The target is PurS, a subunit of the purine biosynthesis enzyme phosphoribosylformylglycinamidine synthase, from a bacterium of the Terrabacteria group. Its site combines loop residues with parts of neighbouring helices and strands. The binder is an antibody Fv.

Target sequence: MNANVTVYVSLKEGVLDPQGSAVEKSLHQLGYESVADVRVGKTMTLTMSGDSKEAIAKQVEAMCDQLLANPVIEDFTYEIEEVLSV

Starting design: VH: EVKLVESGGGLGQPGGSLRLSCATSGFSLNGTLINWARQPPGKALEWLGFIVTVEDVSTTEYSASVKGRFTISRDNSQGILYLQMNTLRAEDSATYYCARMTRFGIDYWGQGTSVTVSS VL: DVLMTQTPLSLPVSLGDQASISCRFSQSLVDKHGKNYLEWYLQKSGQSPKLLIYKASNRFSGVPDRFSGSGSGTDFTLKISRVEAEDLGVYYCFQSKHLPYTFGGGTKLEIK

The predicted pose of the binder on its target:
Amino acid sequence: MNANVTVYVSLKEGVLDPQGSAVEKSLHQLGYESVADVRVGKTMTLTMSGDSKEAIAKQVEAMCDQLLANPVIEDFTYEIEEVLSV
Amino acid sequence: EVKLVESGGGLGQPGGSLRLSCATSGFSLNGTLINWARQPPGKALEWLGFIVTVEDVSTTEYSASVKGRFTISRDNSQGILYLQMNTLRAEDSATYYCARMTRFGIDYWGQGTSVTVSS
Amino acid sequence: DVLMTQTPLSLPVSLGDQASISCRFSQSLVDKHGKNYLEWYLQKSGQSPKLLIYKASNRFSGVPDRFSGSGSGTDFTLKISRVEAEDLGVYYCFQSKHLPYTFGGGTKLEIK
């Protein structure tokens, strides 16, 4: 089967996020003082094939553990969407 | 090629201070978590804290036994980390290690530096 | 804080014996992806610790296959199928799921 996979990667709670802090500061300067704790993450989209949704999920978990995320400081989630060939 | 080397150990006085260094080479500190741990003579390992840097901004955490007395920091331009030990106590006498943590766990340890706090 | 217990504190063996070391925790070390943040280390006399097992059951590079880790959640075991002289020393488990991170109290593997 063919699939589109979206992987979301963000820093773990407790890890300081310099991009989030910079965005928060800028929003305060623009007058949005009620904004707190901005967190900036990464989204990656993959086009891949595999024997099943379960097989693809297993590969995605491995890719995140080995490369797409840093398991020491980051968390990940993902969504798998089957693509029907035309 | 990956190396961590501690230095700066020695004799300290109760209530005094020492600064330990951890020289790193062979890897990037950015995105890498470095732990400090200690081992009193004949005793178990004790985790003290860590430092991890993301885009030149560092996060630190400490064990309760050293929080408020010890500070972990890094030199921004060098591969050197520091453990600033203030308000020394006799129970701080130990071998001190810096150790790299990756997706494999703590895969590289320094050789350790000895600290003795006289009573 | 996570409470942890490593047993036994001392493990006398003869060469060639099987050895088994346990770590138990008051809270689960598993994350939402099924990974257990539990490592095993060996510290030989006069040396720094060395990584043996990561994520509860994976042997680190260069670690002999007579070492195996098992368990999940709160209960973990390190086994050595045939103890060799080079395996003697103090074994530590380490958890990095919950702050503060903690080492076990150690298990001294020694010849009886």

Numbering is sequential along each chain. Binder residues are marked VH or VL, and unmarked residues are the target's. All structures are computed, and every outcome reflects how a modelled interface is rated, with nothing measured.

Initially, VH CDR-H2 covers L11, V15, L16, P18, Q19 and I73, while CDR-H1 meets N70 and V72. VH R103 lies against D65, Q66 and P71, and VL reaches E61, D65 and F76. Each step mutates the current lead, the best design so far.

## Step 1: VH 52 and VL 55

Problem: After VH V52I + VL K55R, does predicted binding go down?

Solution: No, it goes up, and both mutations enter the current lead. In CDR-H2, VH V52 touches only I73, whereas the longer isoleucine also reaches V15, plausibly filling hydrophobic space. In CDR-L2, arginine keeps the lysine's salt bridge with D65. Elsewhere, VH E55 loosens from Q19. Neither mutation can be credited alone.

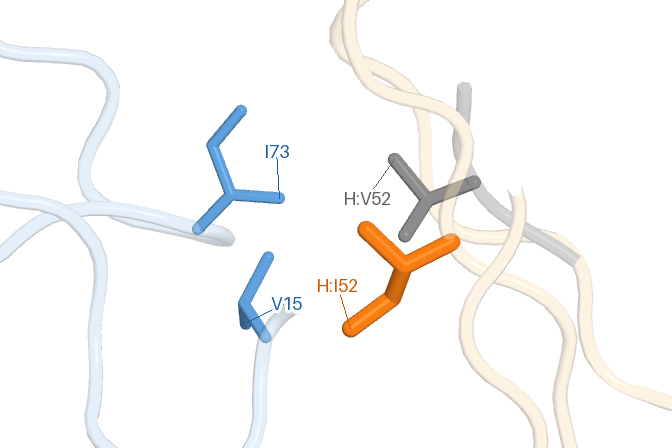
VH V52I beside V15 and I73, with the old side chain gray, the new one orange and target residues blue. These views use one predicted model apiece and draw its polar contacts as dashes; only those that persist from model to model count as bonds in the text.

## Step 2: VL 33

Problem: Is predicted binding preserved, improved or reduced following VL H33Y?

Solution: Greatly reduced, so the lead stands. VL H33 in CDR-L1 rests against E61 and F76, hydrogen bonding to E61 and the F76 backbone. With tyrosine, no reliable pose emerges. Its larger ring probably cannot reproduce that geometry.

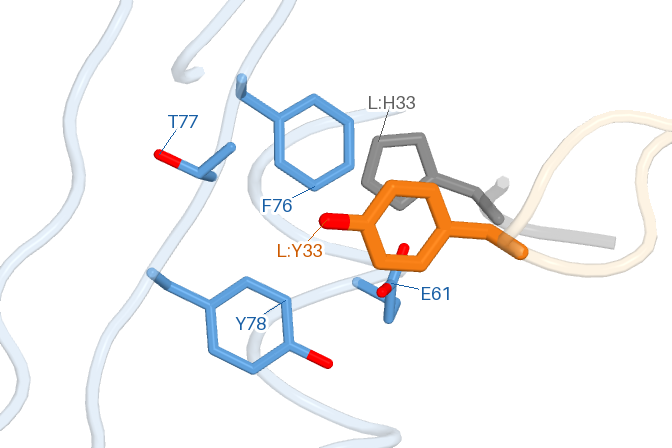
VL H33Y overlaid on the earlier pose, near E61, F76, T77 and Y78.

## Step 3: VH 59

Problem: Is binding expected to be better after VH T59M, or not?

Solution: It is far worse, and the mutation is dropped. VH T59 in CDR-H2 touches V15 and hydrogen bonds to the L16 backbone. Methionine is longer and lacks a hydroxyl, which may explain why the complex cannot be placed with confidence.

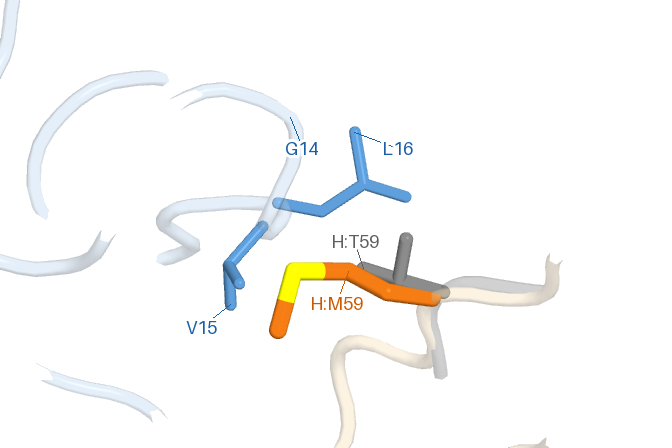
VH T59M overlaid on the earlier pose, near G14, V15 and L16.

## Step 4: VL 30 and VL 55

Problem: Does modelled binding fall after VL V30L + VL R55K?

Solution: Yes, steeply, and both are discarded. VL V30 has no stable target contact, VL R55 pairs with D65, and the variant's pose is uncertain. Since lysine makes that salt bridge in the starting design, leucine may be disturbing CDR-L1, but neither mutation is isolated.

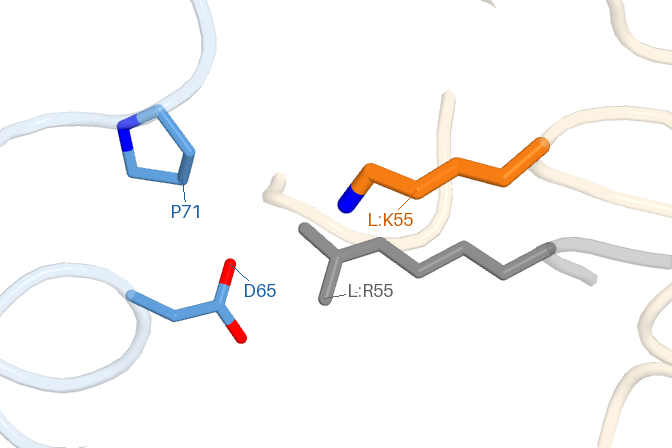
VL R55K beside D65 and P71.

## Step 5: VH 31 and VH 33

Problem: Does VH G31A + VH L33V preserve, improve or reduce predicted binding?

Solution: It reduces it, so the lead is unchanged. Both CDR-H1 contacts survive: the backbone hydrogen bond from VH 31 to N70, and VH 33 against V72. However, the pose shifts. VH F50 gains I73, and VH T59 and VH E61 make new contacts with L16, but VH I52 loses V15, VH V54 loses L11 and VH V57 loses L16. The trade seems to cost hydrophobic fit.

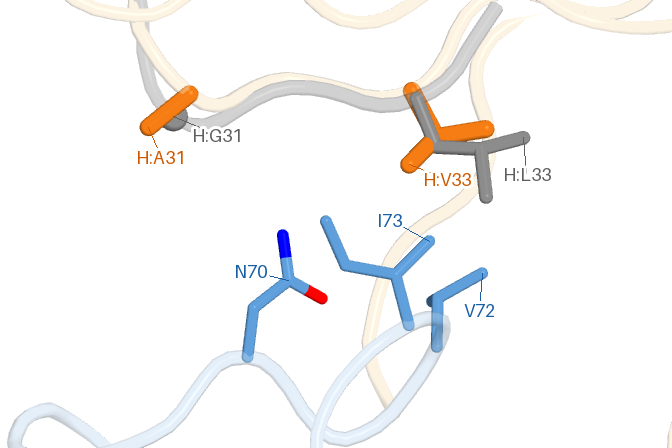
VH G31A + VH L33V near N70, V72 and I73, with the old binder overlaid on the new pose.

## Step 6: VH 59 and VL 55

Problem: Is predicted binding better after VH T59I + VL R55Y, or not?

Solution: It is worse, and neither is kept. Isoleucine meets L11 and P18, giving up threonine's V15 contact and L16 hydrogen bond. Tyrosine only grazes D65 and P71, with no salt bridge. The pose shifts, losing the same three CDR-H2 contacts as in step 5. New contacts from VH F50 to I73, VH E61 to the L16 backbone and VH M101 to V72 apparently do not compensate.

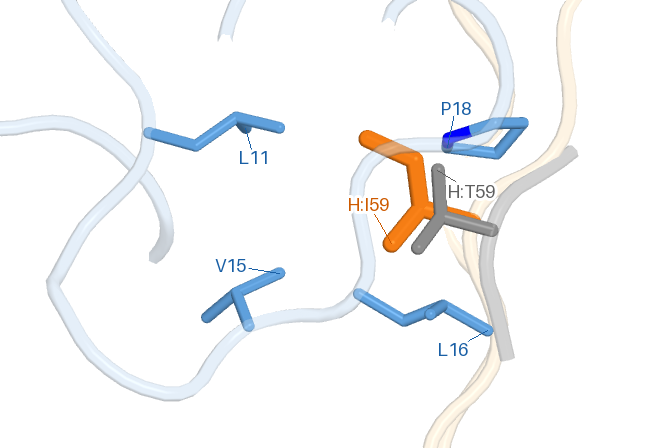
VH T59I near L11, V15, L16 and P18, with the old binder overlaid on the new pose.

## Step 7: VH 55 and VL 33

Problem: After VH E55D + VL H33V, does computed binding go down?

Solution: Yes, sharply, and the lead stays. VH E55 only brushes P18 and Q19, while VL H33 bonds to E61 and F76. The variant has no dependable pose. Valine's side chain cannot hydrogen bond, making it the likelier cause, though the shorter aspartate may contribute.

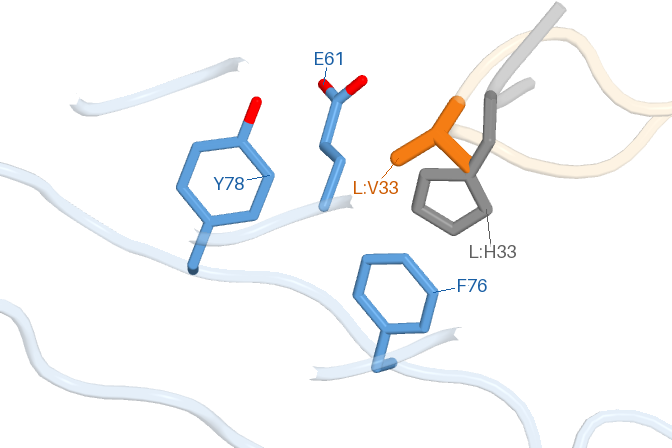
VL H33V beside E61, F76 and Y78.

## Step 8: VH 59 and VL 35

Problem: Is predicted binding preserved, improved or reduced following VH T59K + VL K35R?

Solution: Greatly reduced, so both are dropped. VL K35 in CDR-L1 has only slight contact with D65, and arginine retains its charge. The harsher change puts a long, charged lysine where threonine fits against V15 and L16. That plausibly explains the uncertain pose.

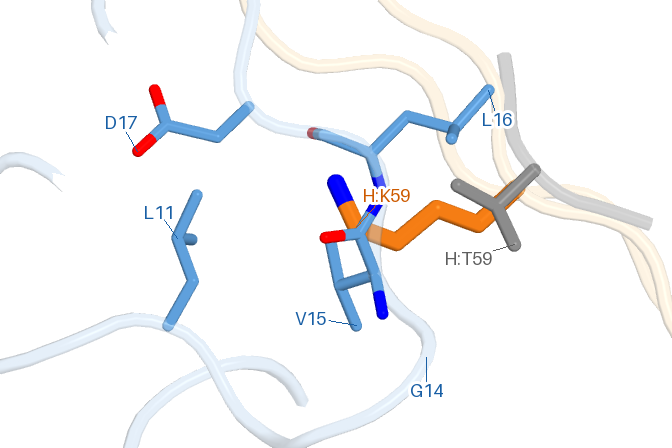
VH T59K overlaid on the earlier pose, near L11, G14, V15, L16 and D17.

## Step 9: VH 57 and VL 33

Problem: Is binding expected to be better after VH V57Y + VL H33Y, or not?

Solution: It is far worse, and the lead stands. VH V57 sits against L16 and P18, where tyrosine would add bulk. No reliable pose emerges, but VL H33Y does that alone in step 2, so the effect of VH V57Y remains unknown.

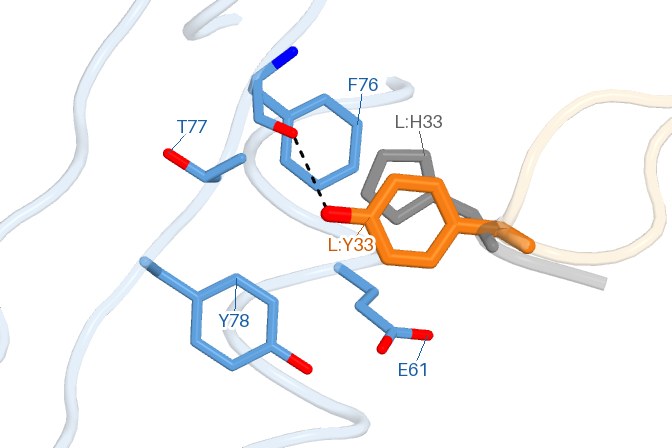
VL H33Y beside E61, F76, T77 and Y78.

## Step 10: VH 33

Problem: Does modelled binding fall after VH L33K?

Solution: No, it rises, and the mutation joins the current lead. Lysine rests on V72 as leucine does, presumably using its hydrocarbon stem while its charge stays exposed. VH E55 also settles against P18. These small changes do not fully explain the gain.

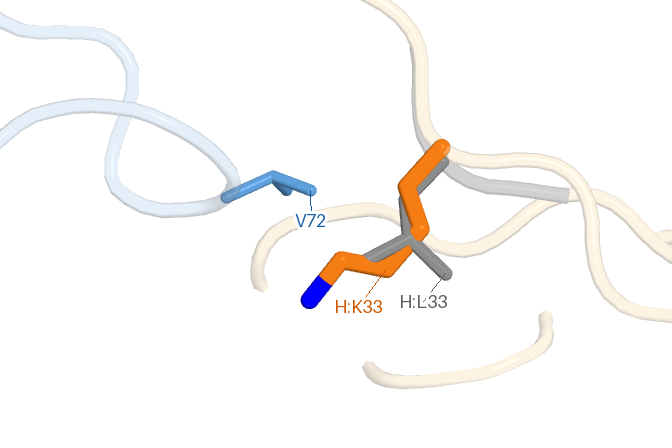
VH L33K beside V72.

## Step 11: VH 55 and VL 35

Problem: Does VH E55T + VL K35Y preserve, improve or reduce predicted binding?

Solution: It reduces it greatly, and neither is kept. The shorter threonine weakens the contact with P18. Tyrosine presses more closely on D65 than lysine does, but removes a positive charge beside that acid. Either change could be responsible.

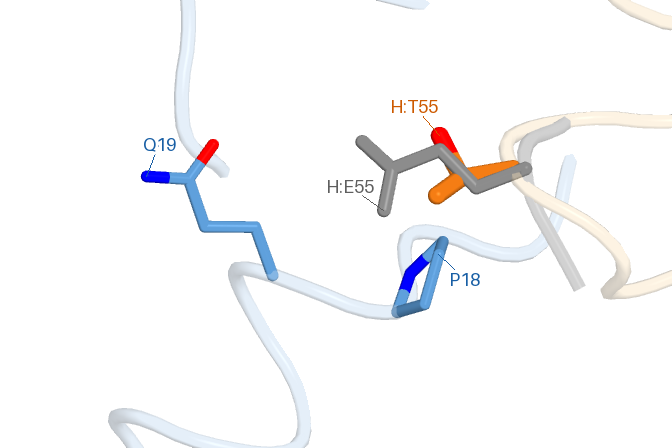
VH E55T beside P18 and Q19.

## Step 12: VH 107 and VL 99

Problem: Is predicted binding better after VH D107T + VL L99D, or not?

Solution: Better, yes, and both enter the current lead. Neither VH 107 in CDR-H3 nor VL 99 in CDR-L3 has a stable target contact before or after. Contacts therefore offer no explanation, although an indirect effect on loop shape is possible.

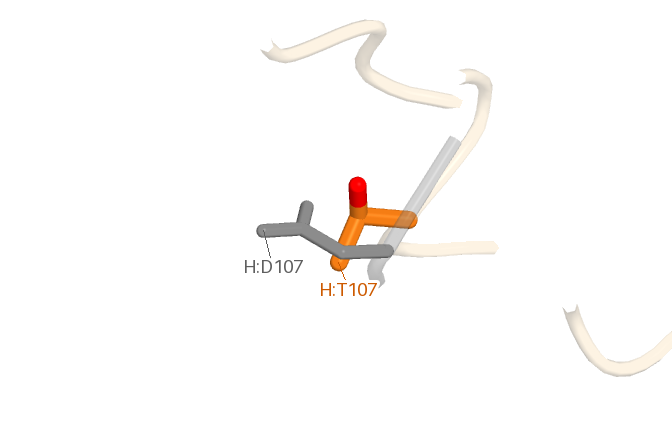
VH D107T, with no target residue close enough to show.

## Step 13: VH 31 and VH 103

Problem: After VH G31H + VH R103N, does computed binding go down?

Solution: Yes, steeply, so both are discarded. In the lead, the VH G31 backbone bonds to N70, and VH R103 in CDR-H3 forms a salt bridge with D65 and lies against P71. The variant cannot be placed reliably. Histidine may crowd the loop, while asparagine lacks arginine's reach and charge.

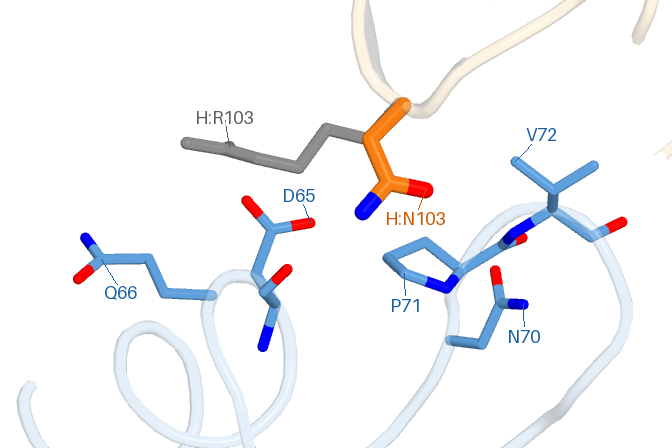
VH R103N overlaid on the earlier pose, near D65, Q66, N70, P71 and V72.

## Step 14: VH 32 and VL 35

Problem: Is predicted binding preserved, improved or reduced following VH T32D + VL K35I?

Solution: Greatly reduced, and the lead is unchanged. Aspartate loses threonine's faint contact with I73. VL K35 by now rests on D65, which isoleucine only skims. VH E55 also loses P18, and VH R103 loses P71. Both mutations make the binder less positive, which may suit this acidic site poorly.

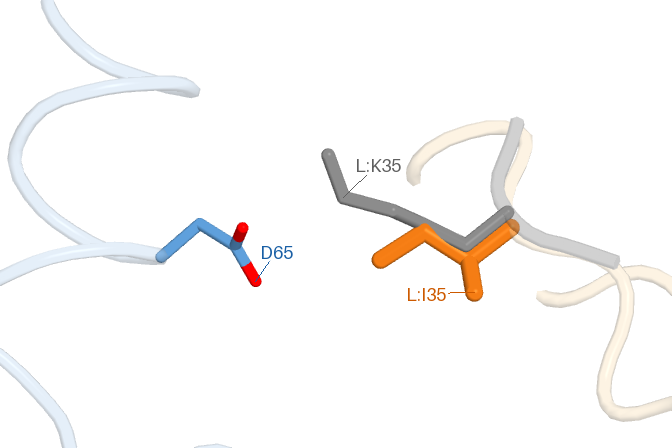
VL K35I beside D65.

## Step 15: VH 52 and VL 55

Problem: Is binding expected to be better after VH I52R + VL R55D, or not?

Solution: It is far worse, and both are dropped. No trustworthy pose remains. Arginine brings charge to the hydrophobic contact with V15 and I73, while aspartate replaces the salt bridge to D65 with likely repulsion. Either could disrupt the interface.

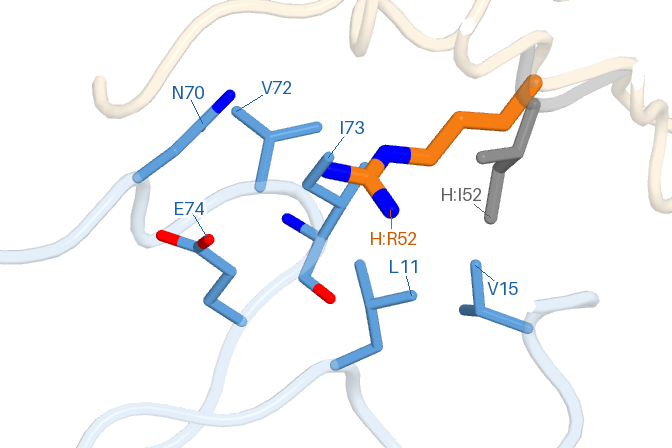
VH I52R overlaid on the earlier pose, near L11, V15, N70, V72, I73 and E74.

## What the predictions favor

The best design is the lead from step 12, carrying VH V52I + VH L33K + VH D107T + VL K55R + VL L99D. It has a confidently modelled interface and is predicted to bind far better than the start.

Final design: VH: EVKLVESGGGLGQPGGSLRLSCATSGFSLNGTKINWARQPPGKALEWLGFIITVEDVSTTEYSASVKGRFTISRDNSQGILYLQMNTLRAEDSATYYCARMTRFGITYWGQGTSVTVSS VL: DVLMTQTPLSLPVSLGDQASISCRFSQSLVDKHGKNYLEWYLQKSGQSPKLLIYRASNRFSGVPDRFSGSGSGTDFTLKISRVEAEDLGVYYCFQSKHDPYTFGGGTKLEIK

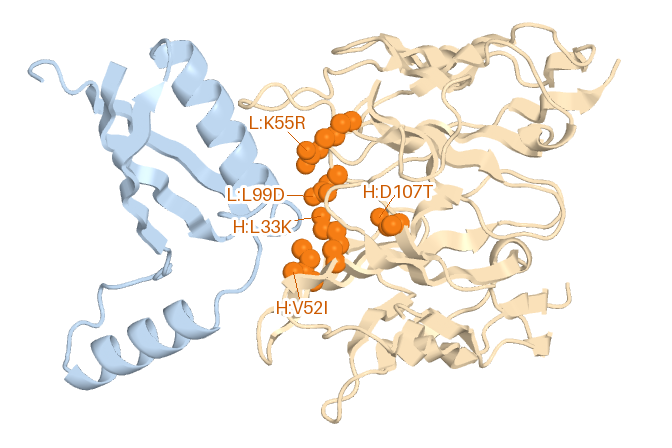
The final complex, with the target pale blue, the binder pale orange and side chains that differ from the start as orange spheres.

The predictions favor compact hydrophobic side chains at VH 52, 54 and 57, covering V15, L16, P18 and I73, with VH E55 also against P18. Two polar contacts appear especially sensitive: VH T59 to the L16 backbone, and VL H33 to E61 and F76. Every variant replacing either fares worse.

Around D65, they favor long, positive side chains: VH R103 and VL R55 for salt bridges, with VL K35 alongside. In CDR-H1, they favor glycine at VH 31 beside N70 and lysine over leucine at VH 33 against V72.

The changes to avoid appear to be added bulk at VH 59 or VL 33, charge against V15 and I73, and loss of positive charge near D65, although much of this evidence comes from paired mutations.